# Nanobody substitutions at the YjcQ interface

The target was the YjcQ protein from Eubacteriales, possibly a single domain of it. Its site combined a patch of helices and loops with a neighboring stretch of strands.

Target sequence: MSKDDIEVIEYKILKYLYESIKAGHRAALSEVAWHCELFDITRDYWLYIMHDLIERELVSGLKYVDAKDMESVLKVGTFAITQVGREYLKENNLMQKVKSLLGEAFKITLGGVIGRL

Starting nanobody (VHH, 117 residues): QVQLQESGGGLVQAGGSLRLSCKASGISLSHYGNTWYRQAPGKERELVALINETGKTYTVDSVKGRFTISRDNVQNTVYLEMNNLKPEDTAVYYCNAQSVFIDDGYWGQGTQVTVSS

This is the structural model for those sequences.
Amino acid sequence: MSKDDIEVIEYKILKYLYESIKAGHRAALSEVAWHCELFDITRDYWLYIMHDLIERELVSGLKYVDAKDMESVLKVGTFAITQVGREYLKENNLMQKVKSLLGEAFKITLGGVIGRL
Amino acid sequence: QVQLQESGGGLVQAGGSLRLSCKASGISLSHYGNTWYRQAPGKERELVALINETGKTYTVDSVKGRFTISRDNVQNTVYLEMNNLKPEDTAVYYCNAQSVFIDDGYWGQGTQVTVSS
């Protein structure tokens, strides 16, 4: 499992959203964009990942648009992790494997990012 | 300060045409995805059309062939040309400028379009 595998990036996004809300901060989409403090990936790969998150209803407040030669994610409501997303983060086998692999170092990174607001 | 100001709404008979304008100040619209949304009473706000930063466009199926989005970068204005209007097009129309890197995007105040049968 590599640092930029889809499961790792999805875990980082979902975990960041959940920890942010618990800390009283509603994370903006920009905070989990393809060049953010949590990861650095291509825009096209980020769109692929965001499409997966939206399709599986793990996040809310976004719409994926795919027209020929145009691919976009639009903000249409409050961007947040859903109940399905929280259950996925907690109970999914790959999410638990990613949690174990990232370990305490990622937990410290999240605390630092969220603490800076 | 950033402002988006819609105009061009009004009352029109079915089969008629209107052109909505959204003039921006404080930002350059060409740096954002520009969208038209509409909201009918008692309904959720829905996407109508999008023009991205490179000028590519998308319209939803319900208005395809009838509505055209365009942008004039010199006038810093986005347009929605609406032809063959139907009573179901009756709504408040809002323009929006957004990108992944802006937390909430920018919204206009809306303009009423009423299509009589």

Numbering runs sequentially along each chain, not by an antibody scheme. All structures and binding effects described here came from computational prediction, not from laboratory measurement.

Initially, the binder's CDR3 lay against target Ala28, Leu29, Ser30, Ala33, Trp34 and Trp46 and hydrogen-bonded to target Lys75. CDR2 covered target Val65, Ala67 and Met70, while CDR1 and the framework met target Lys63, Leu74 and Val76. Each mutant was compared with the parent sequence, meaning the best design up to that point.

## K56S and V100I

In CDR2, Lys56 touched target Met70. In CDR3, Val100 sat against target Leu29, Ala33, Trp34 and Trp46, with a backbone hydrogen bond to Ser30. K56S with V100I was predicted to weaken binding. The mutant had no reliable pose, and neither substitution could be blamed individually.

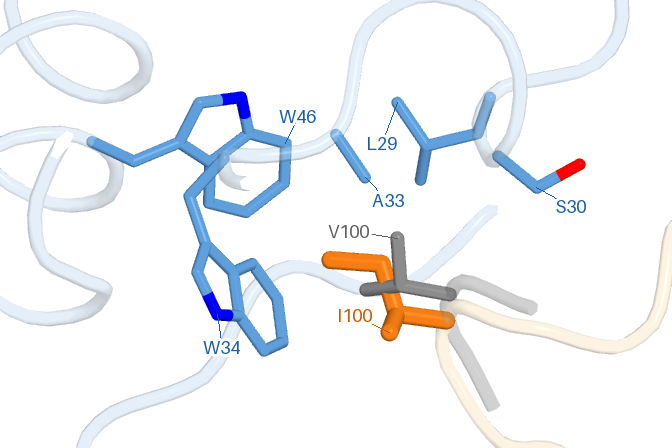
V100I beside target Leu29, Trp34 and Trp46, with the old side chain gray, the new one orange and target residues blue. In every panel, a dashed line is a polar contact in that particular model; the text goes by what most predictions agree on, which may be fewer bonds.

## Q98Y and F101W

Both sites lay in CDR3: Gln98 touched target Leu74 and hydrogen-bonded to the Lys75 backbone, while Phe101 rested on target Ala33 and Trp34. What the pair did was boost predicted binding, and it entered the parent sequence.

Trp101 additionally reached target His35, whereas Tyr98 kept only the Leu74 contact. Binder Asp103 traded hydrogen bonds with target Ser30 and Lys75 for a Lys75 salt bridge. The broader indole ring may have helped, but its effect was not isolated.

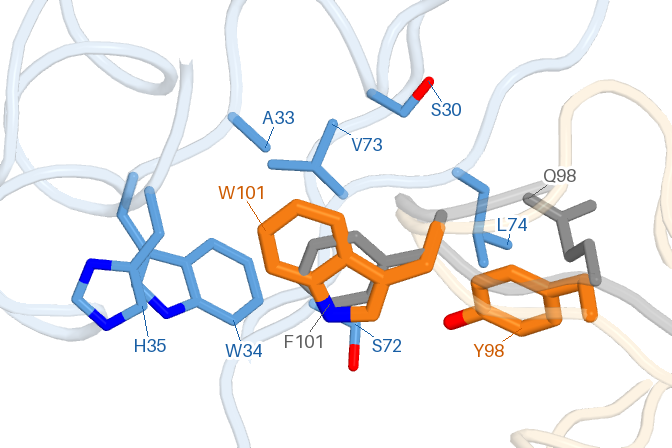
Q98Y and F101W with target Ala33, Trp34, His35 and Leu74.

## Y58S

Tyr58 in CDR2 lay on target Val65 and Met70. Replacing it with serine yielded a looser binder in the prediction. No dependable pose emerged, probably because serine could not cover the hydrophobic strand surface as the ring had.

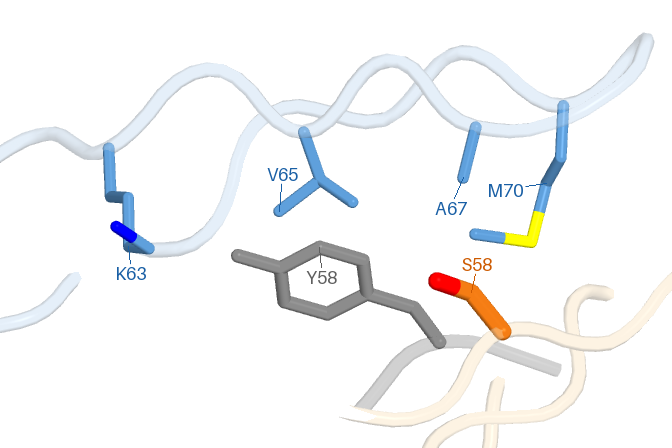
Y58S beside target Lys63, Val65, Ala67 and Met70.

## D103E

Asp103 in CDR3 touched target Ala28 and formed a salt bridge with Lys75. D103E weakened modelled binding. Glutamate preserved the bridge but left Ala28, suggesting that side-chain length mattered as well as charge.

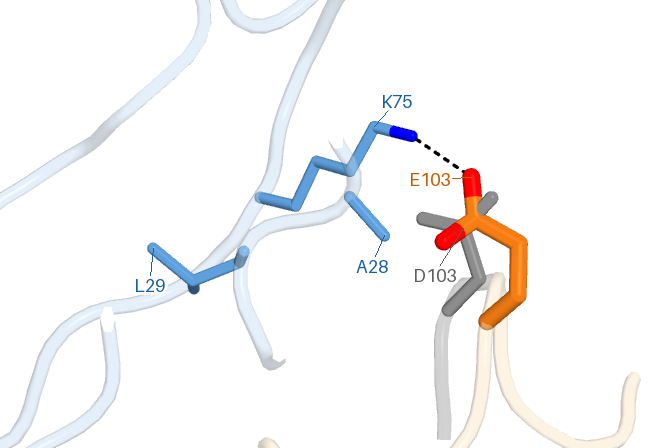
D103E with target Ala28, Leu29 and Lys75.

## K56S and Y98Q

Binder Lys56 contacted target Asp69 and Met70, and binder Tyr98 contacted target Leu74. Together, the substitutions boosted predicted binding, and both were carried forward.

Ser56 still touched Met70. The restored Gln98 hydrogen-bonded to the target's Lys75 backbone, as did binder Tyr37, and the backbones of binder Ser99 and Ile102 also bonded to Lys75. Salt bridges from binder Asp103 and Asp104 to that lysine disappeared. The hydrogen-bond network seemed the more valuable arrangement, although the two substitutions were not separated here.

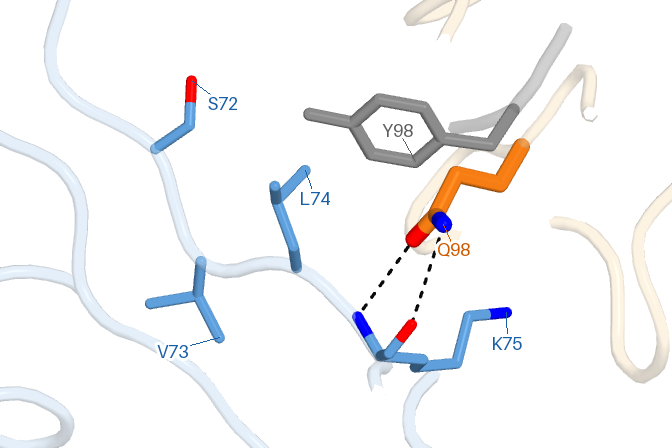
Y98Q beside target Ser72, Val73, Leu74 and Lys75.

## Y58S and V100I

Binder Tyr58 now rested on target Lys63 and Val65, while binder Val100 remained among target Leu29, Ala33, Trp34 and Trp46. Applied to this parent sequence, the pair yielded a much looser predicted binder. Its placement was uncertain. Y58S had already been costly alone, and V100I may have added to the loss.

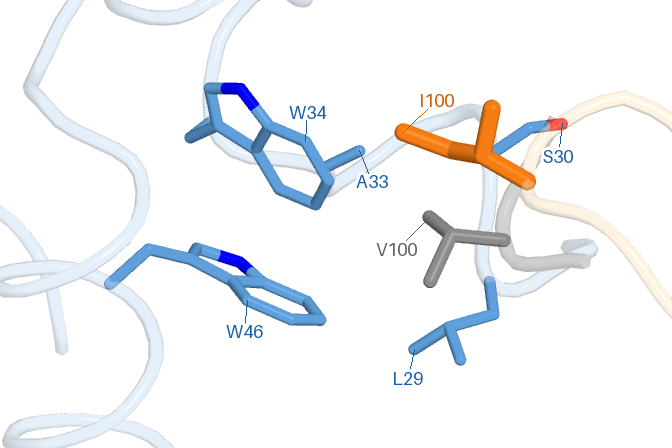
V100I overlaid on the parent's pose, near target Leu29, Trp34 and Trp46.

## W101E

Trp101 in CDR3 covered target Ala33, Trp34 and His35. W101E was predicted to weaken binding greatly. The model found no convincing pose; a small, charged carboxylate was presumably a poor replacement for a ring on this largely nonpolar loop.

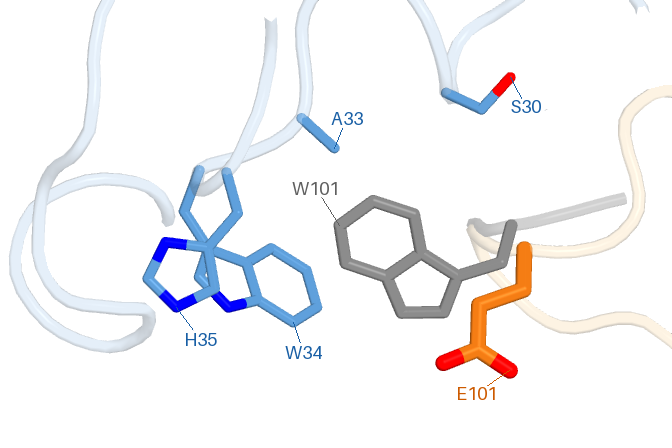
W101E with target Ala33, Trp34 and His35.

## V100L and W101R

These CDR3 neighbors shared target Ala33 and Trp34, with Val100 also reaching Leu29 and Trp46, and Trp101 reaching His35. Changing both sharply reduced computed binding. No pose could be trusted. Leucine's different shape, arginine's charge or both could have been responsible.

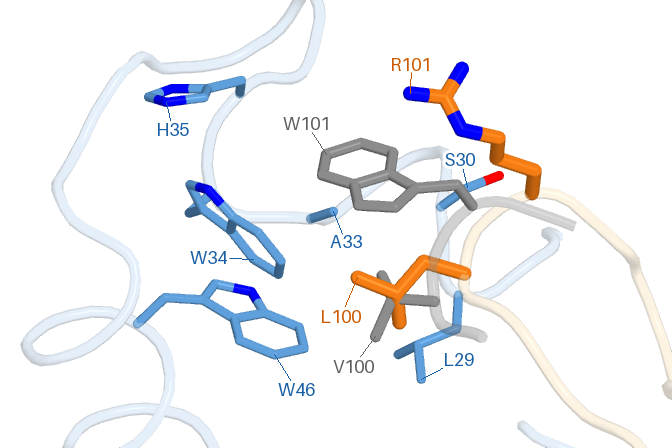
V100L and W101R near target Leu29, Trp34, His35 and Trp46.

## V100I

Binder Val100 nestled among target Leu29, Ala33, Trp34 and Trp46 and paired its backbone with Ser30. V100I alone yielded a looser binder in the model.

Isoleucine kept Leu29 and both tryptophans but lost Ala33 and the Ser30 bond. Binder Ser99 and Ile102 also lost their backbone bonds to target Lys75. The pocket appeared to have little room for even one extra carbon.

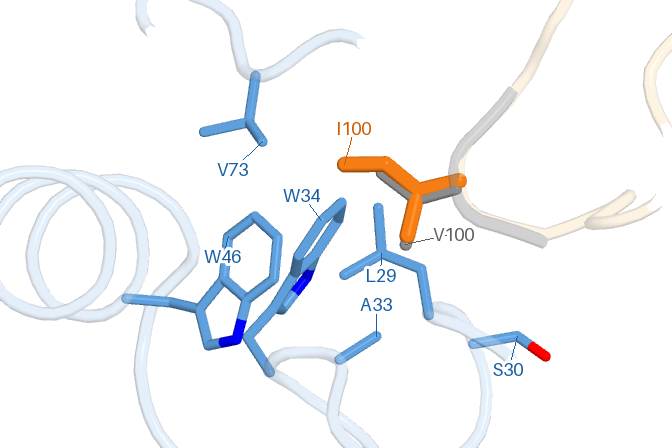
V100I among target Leu29, Ser30, Ala33, Trp34 and Trp46.

## N52E

Asn52 in CDR2 leaned on target Met70. N52E was predicted to weaken binding. Glutamate kept that contact and added a hydrogen bond to target Ser72, and binder Tyr58 gained contact with Met70. However, binder Ser99 and Ile102 lost their bonds to target Lys75, so the longer side chain may have shifted the binder at CDR3's expense.

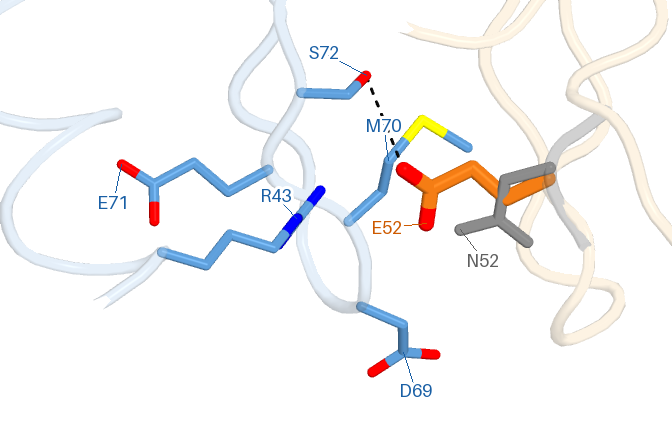
N52E with target Asp69, Met70, Glu71 and Ser72.

## Q98M and V100N

Binder Gln98 touched target Leu74 and bonded to the Lys75 backbone, while binder Val100 filled the pocket by target Leu29, Trp34 and Trp46. The combined effect was a steep drop in predicted binding. The pose was unresolved. Methionine lacked glutamine's hydrogen-bonding amide, and asparagine brought polarity to a hydrophobic site; either could have hurt.

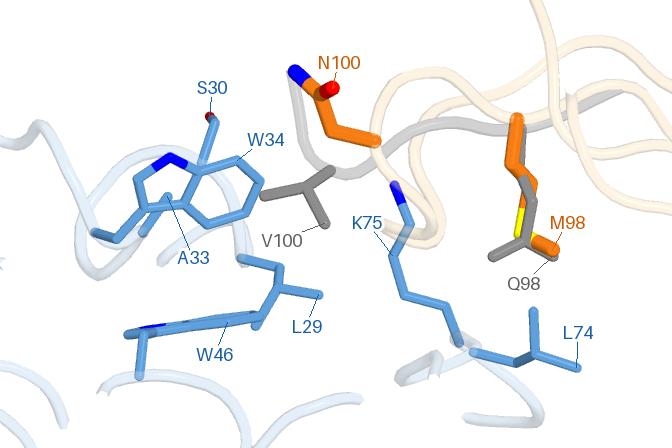
Q98M and V100N overlaid on the parent's pose, near target Trp34, Trp46, Leu74 and Lys75.

## V100L

Binder Val100 touched target Leu29, Ala33, Trp34 and Trp46 with a compact side chain branched next to the backbone. V100L by itself yielded a far looser predicted binder. With no credible pose, the cause could only be inferred: leucine is equally nonpolar but longer, and branches farther out, so shape probably mattered.

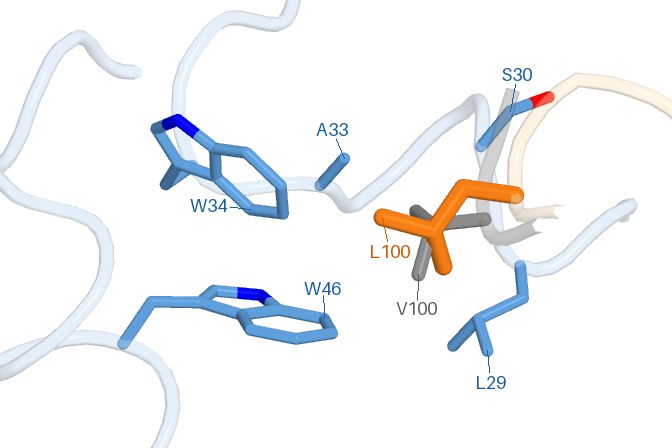
V100L beside target Leu29, Ala33, Trp34 and Trp46.

## S56N

Ser56 in CDR2 touched target Met70. S56N weakened computed binding. Asparagine held that contact and hydrogen-bonded to the target's Lys68 backbone, but binder Ser99 and Ile102 released target Lys75. As with N52E, a local gain coincided with a loss in CDR3, though the contacts did not show how they were linked.

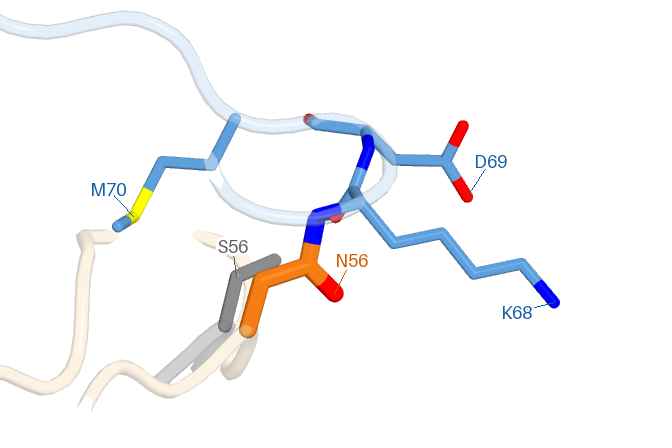
S56N with target Lys68, Asp69 and Met70.

## N52W and V100Y

Binder Asn52 touched target Met70, and binder Val100 occupied the pocket beside target Ser30. Introducing the two aromatic residues greatly reduced predicted binding.

Trp52 spread over target Val65, Ala67 and Met70 and bonded to Ser72, and binder Asp104 gained a salt bridge to target Lys75. Tyr100, however, retained only target Trp34. Binder Leu50 left Met70, and binder Ser99 and Ile102 lost their Lys75 bonds. Tyrosine was probably too bulky for the pocket, although Trp52 may have contributed.

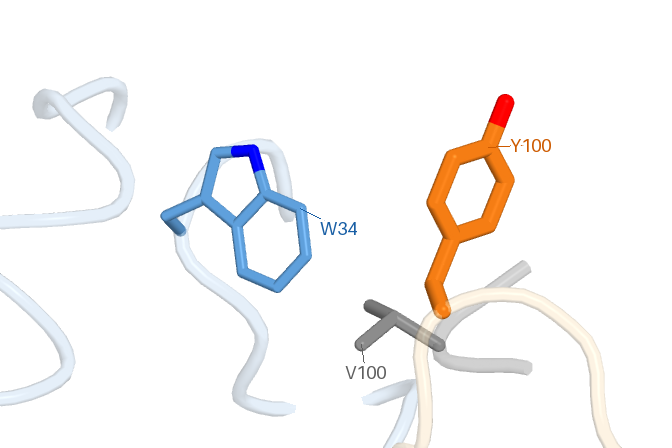
V100Y beside target Trp34, with the parent overlaid on the mutant's pose.

## L50P and I102L

Leu50 in CDR2 lay against target Met70 and Leu74, and Ile102 in CDR3 made a backbone bond to target Lys75. The double substitution yielded a much looser binder in the model. It had no reliable placement. Proline could have removed hydrophobic contact and distorted the binder's strand, but I102L was never examined alone.

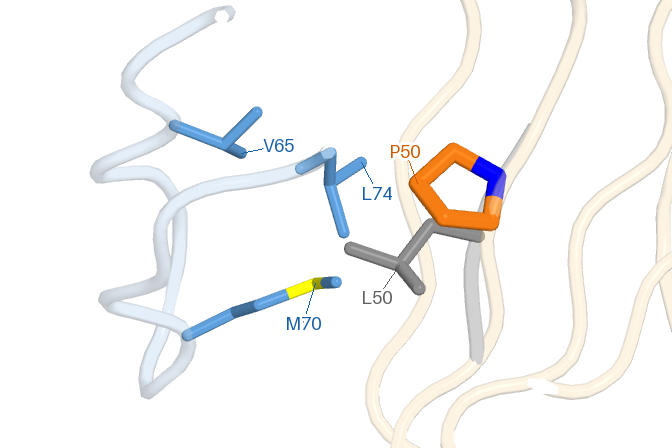
L50P near target Val65, Met70 and Leu74.

## S56V and Y58K

Within CDR2, Ser56 touched target Met70, and Tyr58 lay on target Lys63 and Val65. The pair was predicted to weaken binding severely. No firm pose was obtained. Losing the ring again was a plausible cause, perhaps worsened by a positive charge near target Lys63; valine's share remained unknown.

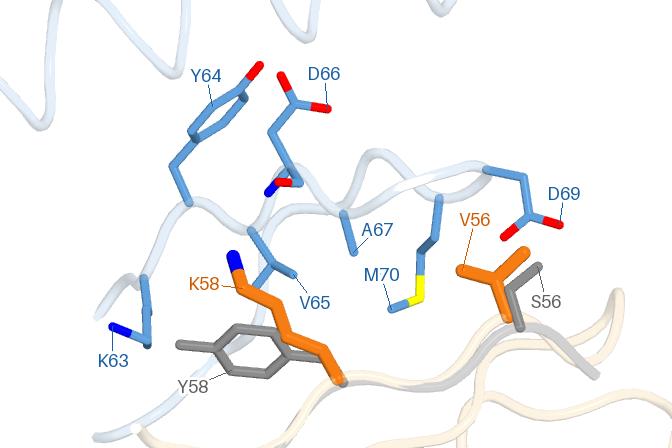
S56V and Y58K overlaid on the parent's pose, near target Lys63, Val65 and Met70.

## G33Q

Gly33 in CDR1 made no consistent contact with the target. What G33Q did was boost predicted binding, and it joined the parent sequence.

Glutamine hydrogen-bonded to target Ser72 and the Val73 backbone and lay against Leu74, while binder Leu50 gained contact with target Val65. The new side chain apparently filled unused space and offered its amide to the strand's polar groups.

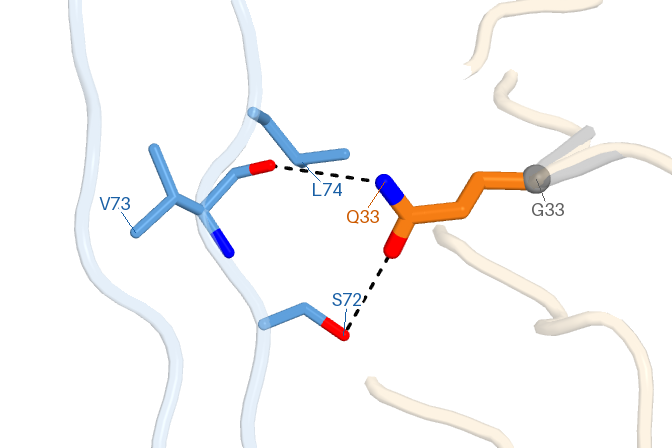
G33Q with target Ser72, Val73 and Leu74.

## S56K and V100I

Binder Ser56 now touched target Asp69 and Met70 and bonded to the Asp69 backbone. Binder Val100 contacted target Leu29, Trp34 and Trp46 and bonded to Ser30. This mutant was a looser binder in the prediction. Lys56 exchanged the hydrogen bond for a salt bridge with Asp69, and Ile100 kept valine's contacts, so the contacts alone did not explain the decline.

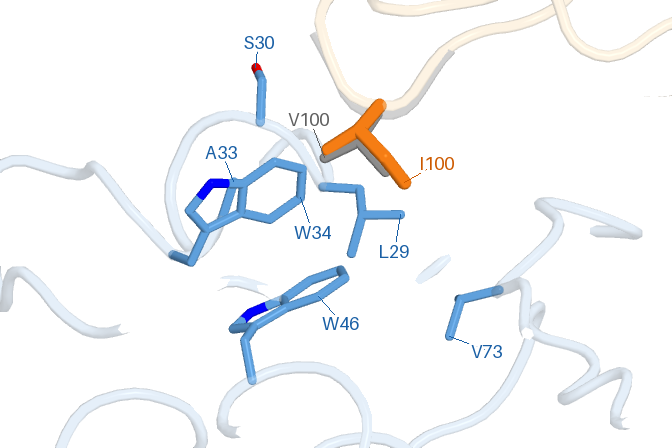
V100I with target Leu29, Ser30, Trp34 and Trp46.

## S56K

Binder Ser56 again began against target Asp69 and Met70, bonded to the Asp69 backbone. S56K alone had essentially no effect on predicted binding, and serine was retained.

Lysine touched both residues without a hydrogen bond or salt bridge. This tolerance pointed to V100I as the liability in the preceding mutant, and suggested that restoring Gln98 had mattered more than K56S in their joint gain.

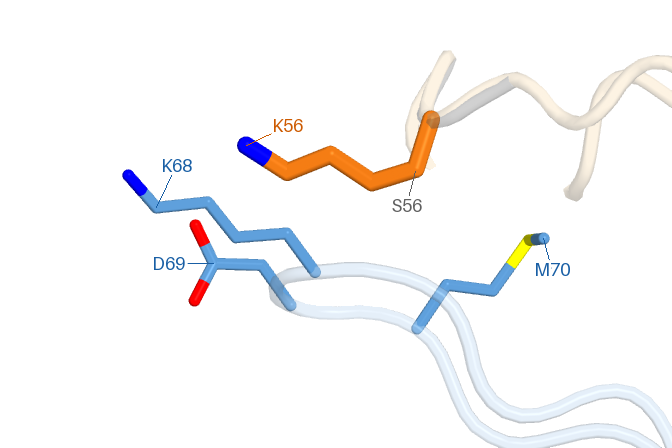
S56K beside target Lys68, Asp69 and Met70.

## The best design and what YjcQ favored

The best design carried G33Q, K56S and F101W, with Gln98 restored. It was predicted to bind far better than the starting nanobody, although its modelled interface was only moderately confident.

Final sequence: QVQLQESGGGLVQAGGSLRLSCKASGISLSHYQNTWYRQAPGKERELVALINETGSTYTVDSVKGRFTISRDNVQNTVYLEMNNLKPEDTAVYYCNAQSVWIDDGYWGQGTQVTVSS

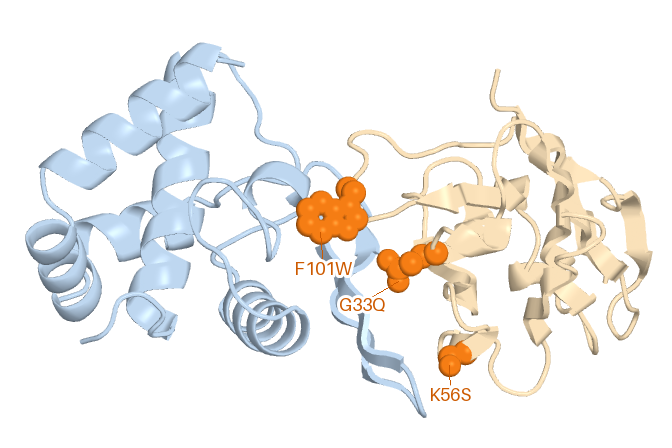
The final complex, with the target pale blue, the binder pale orange and side chains differing from the start shown as orange spheres.

The predictions favored a compact valine at binder position 100, against target Leu29, Trp34 and Trp46, and a large aromatic residue at 101, over target Ala33 and Trp34. Along the target's strands, they favored neutral amides: binder Gln33 for Ser72 and the Val73 backbone, and binder Gln98 for the Lys75 backbone. Binder Tyr58 and Leu50 supplied hydrophobic cover for target Val65, Ala67, Met70 and Leu74. The shorter Asn52 and Asp103 fared better in the binder than glutamate, while position 56 accepted serine or lysine.

The predictions argued against enlarging binder position 100, putting charge at 101 or removing the ring at 58. They also disfavored new CDR2 contacts that came at the cost of the CDR3 backbone hydrogen bonds to target Lys75.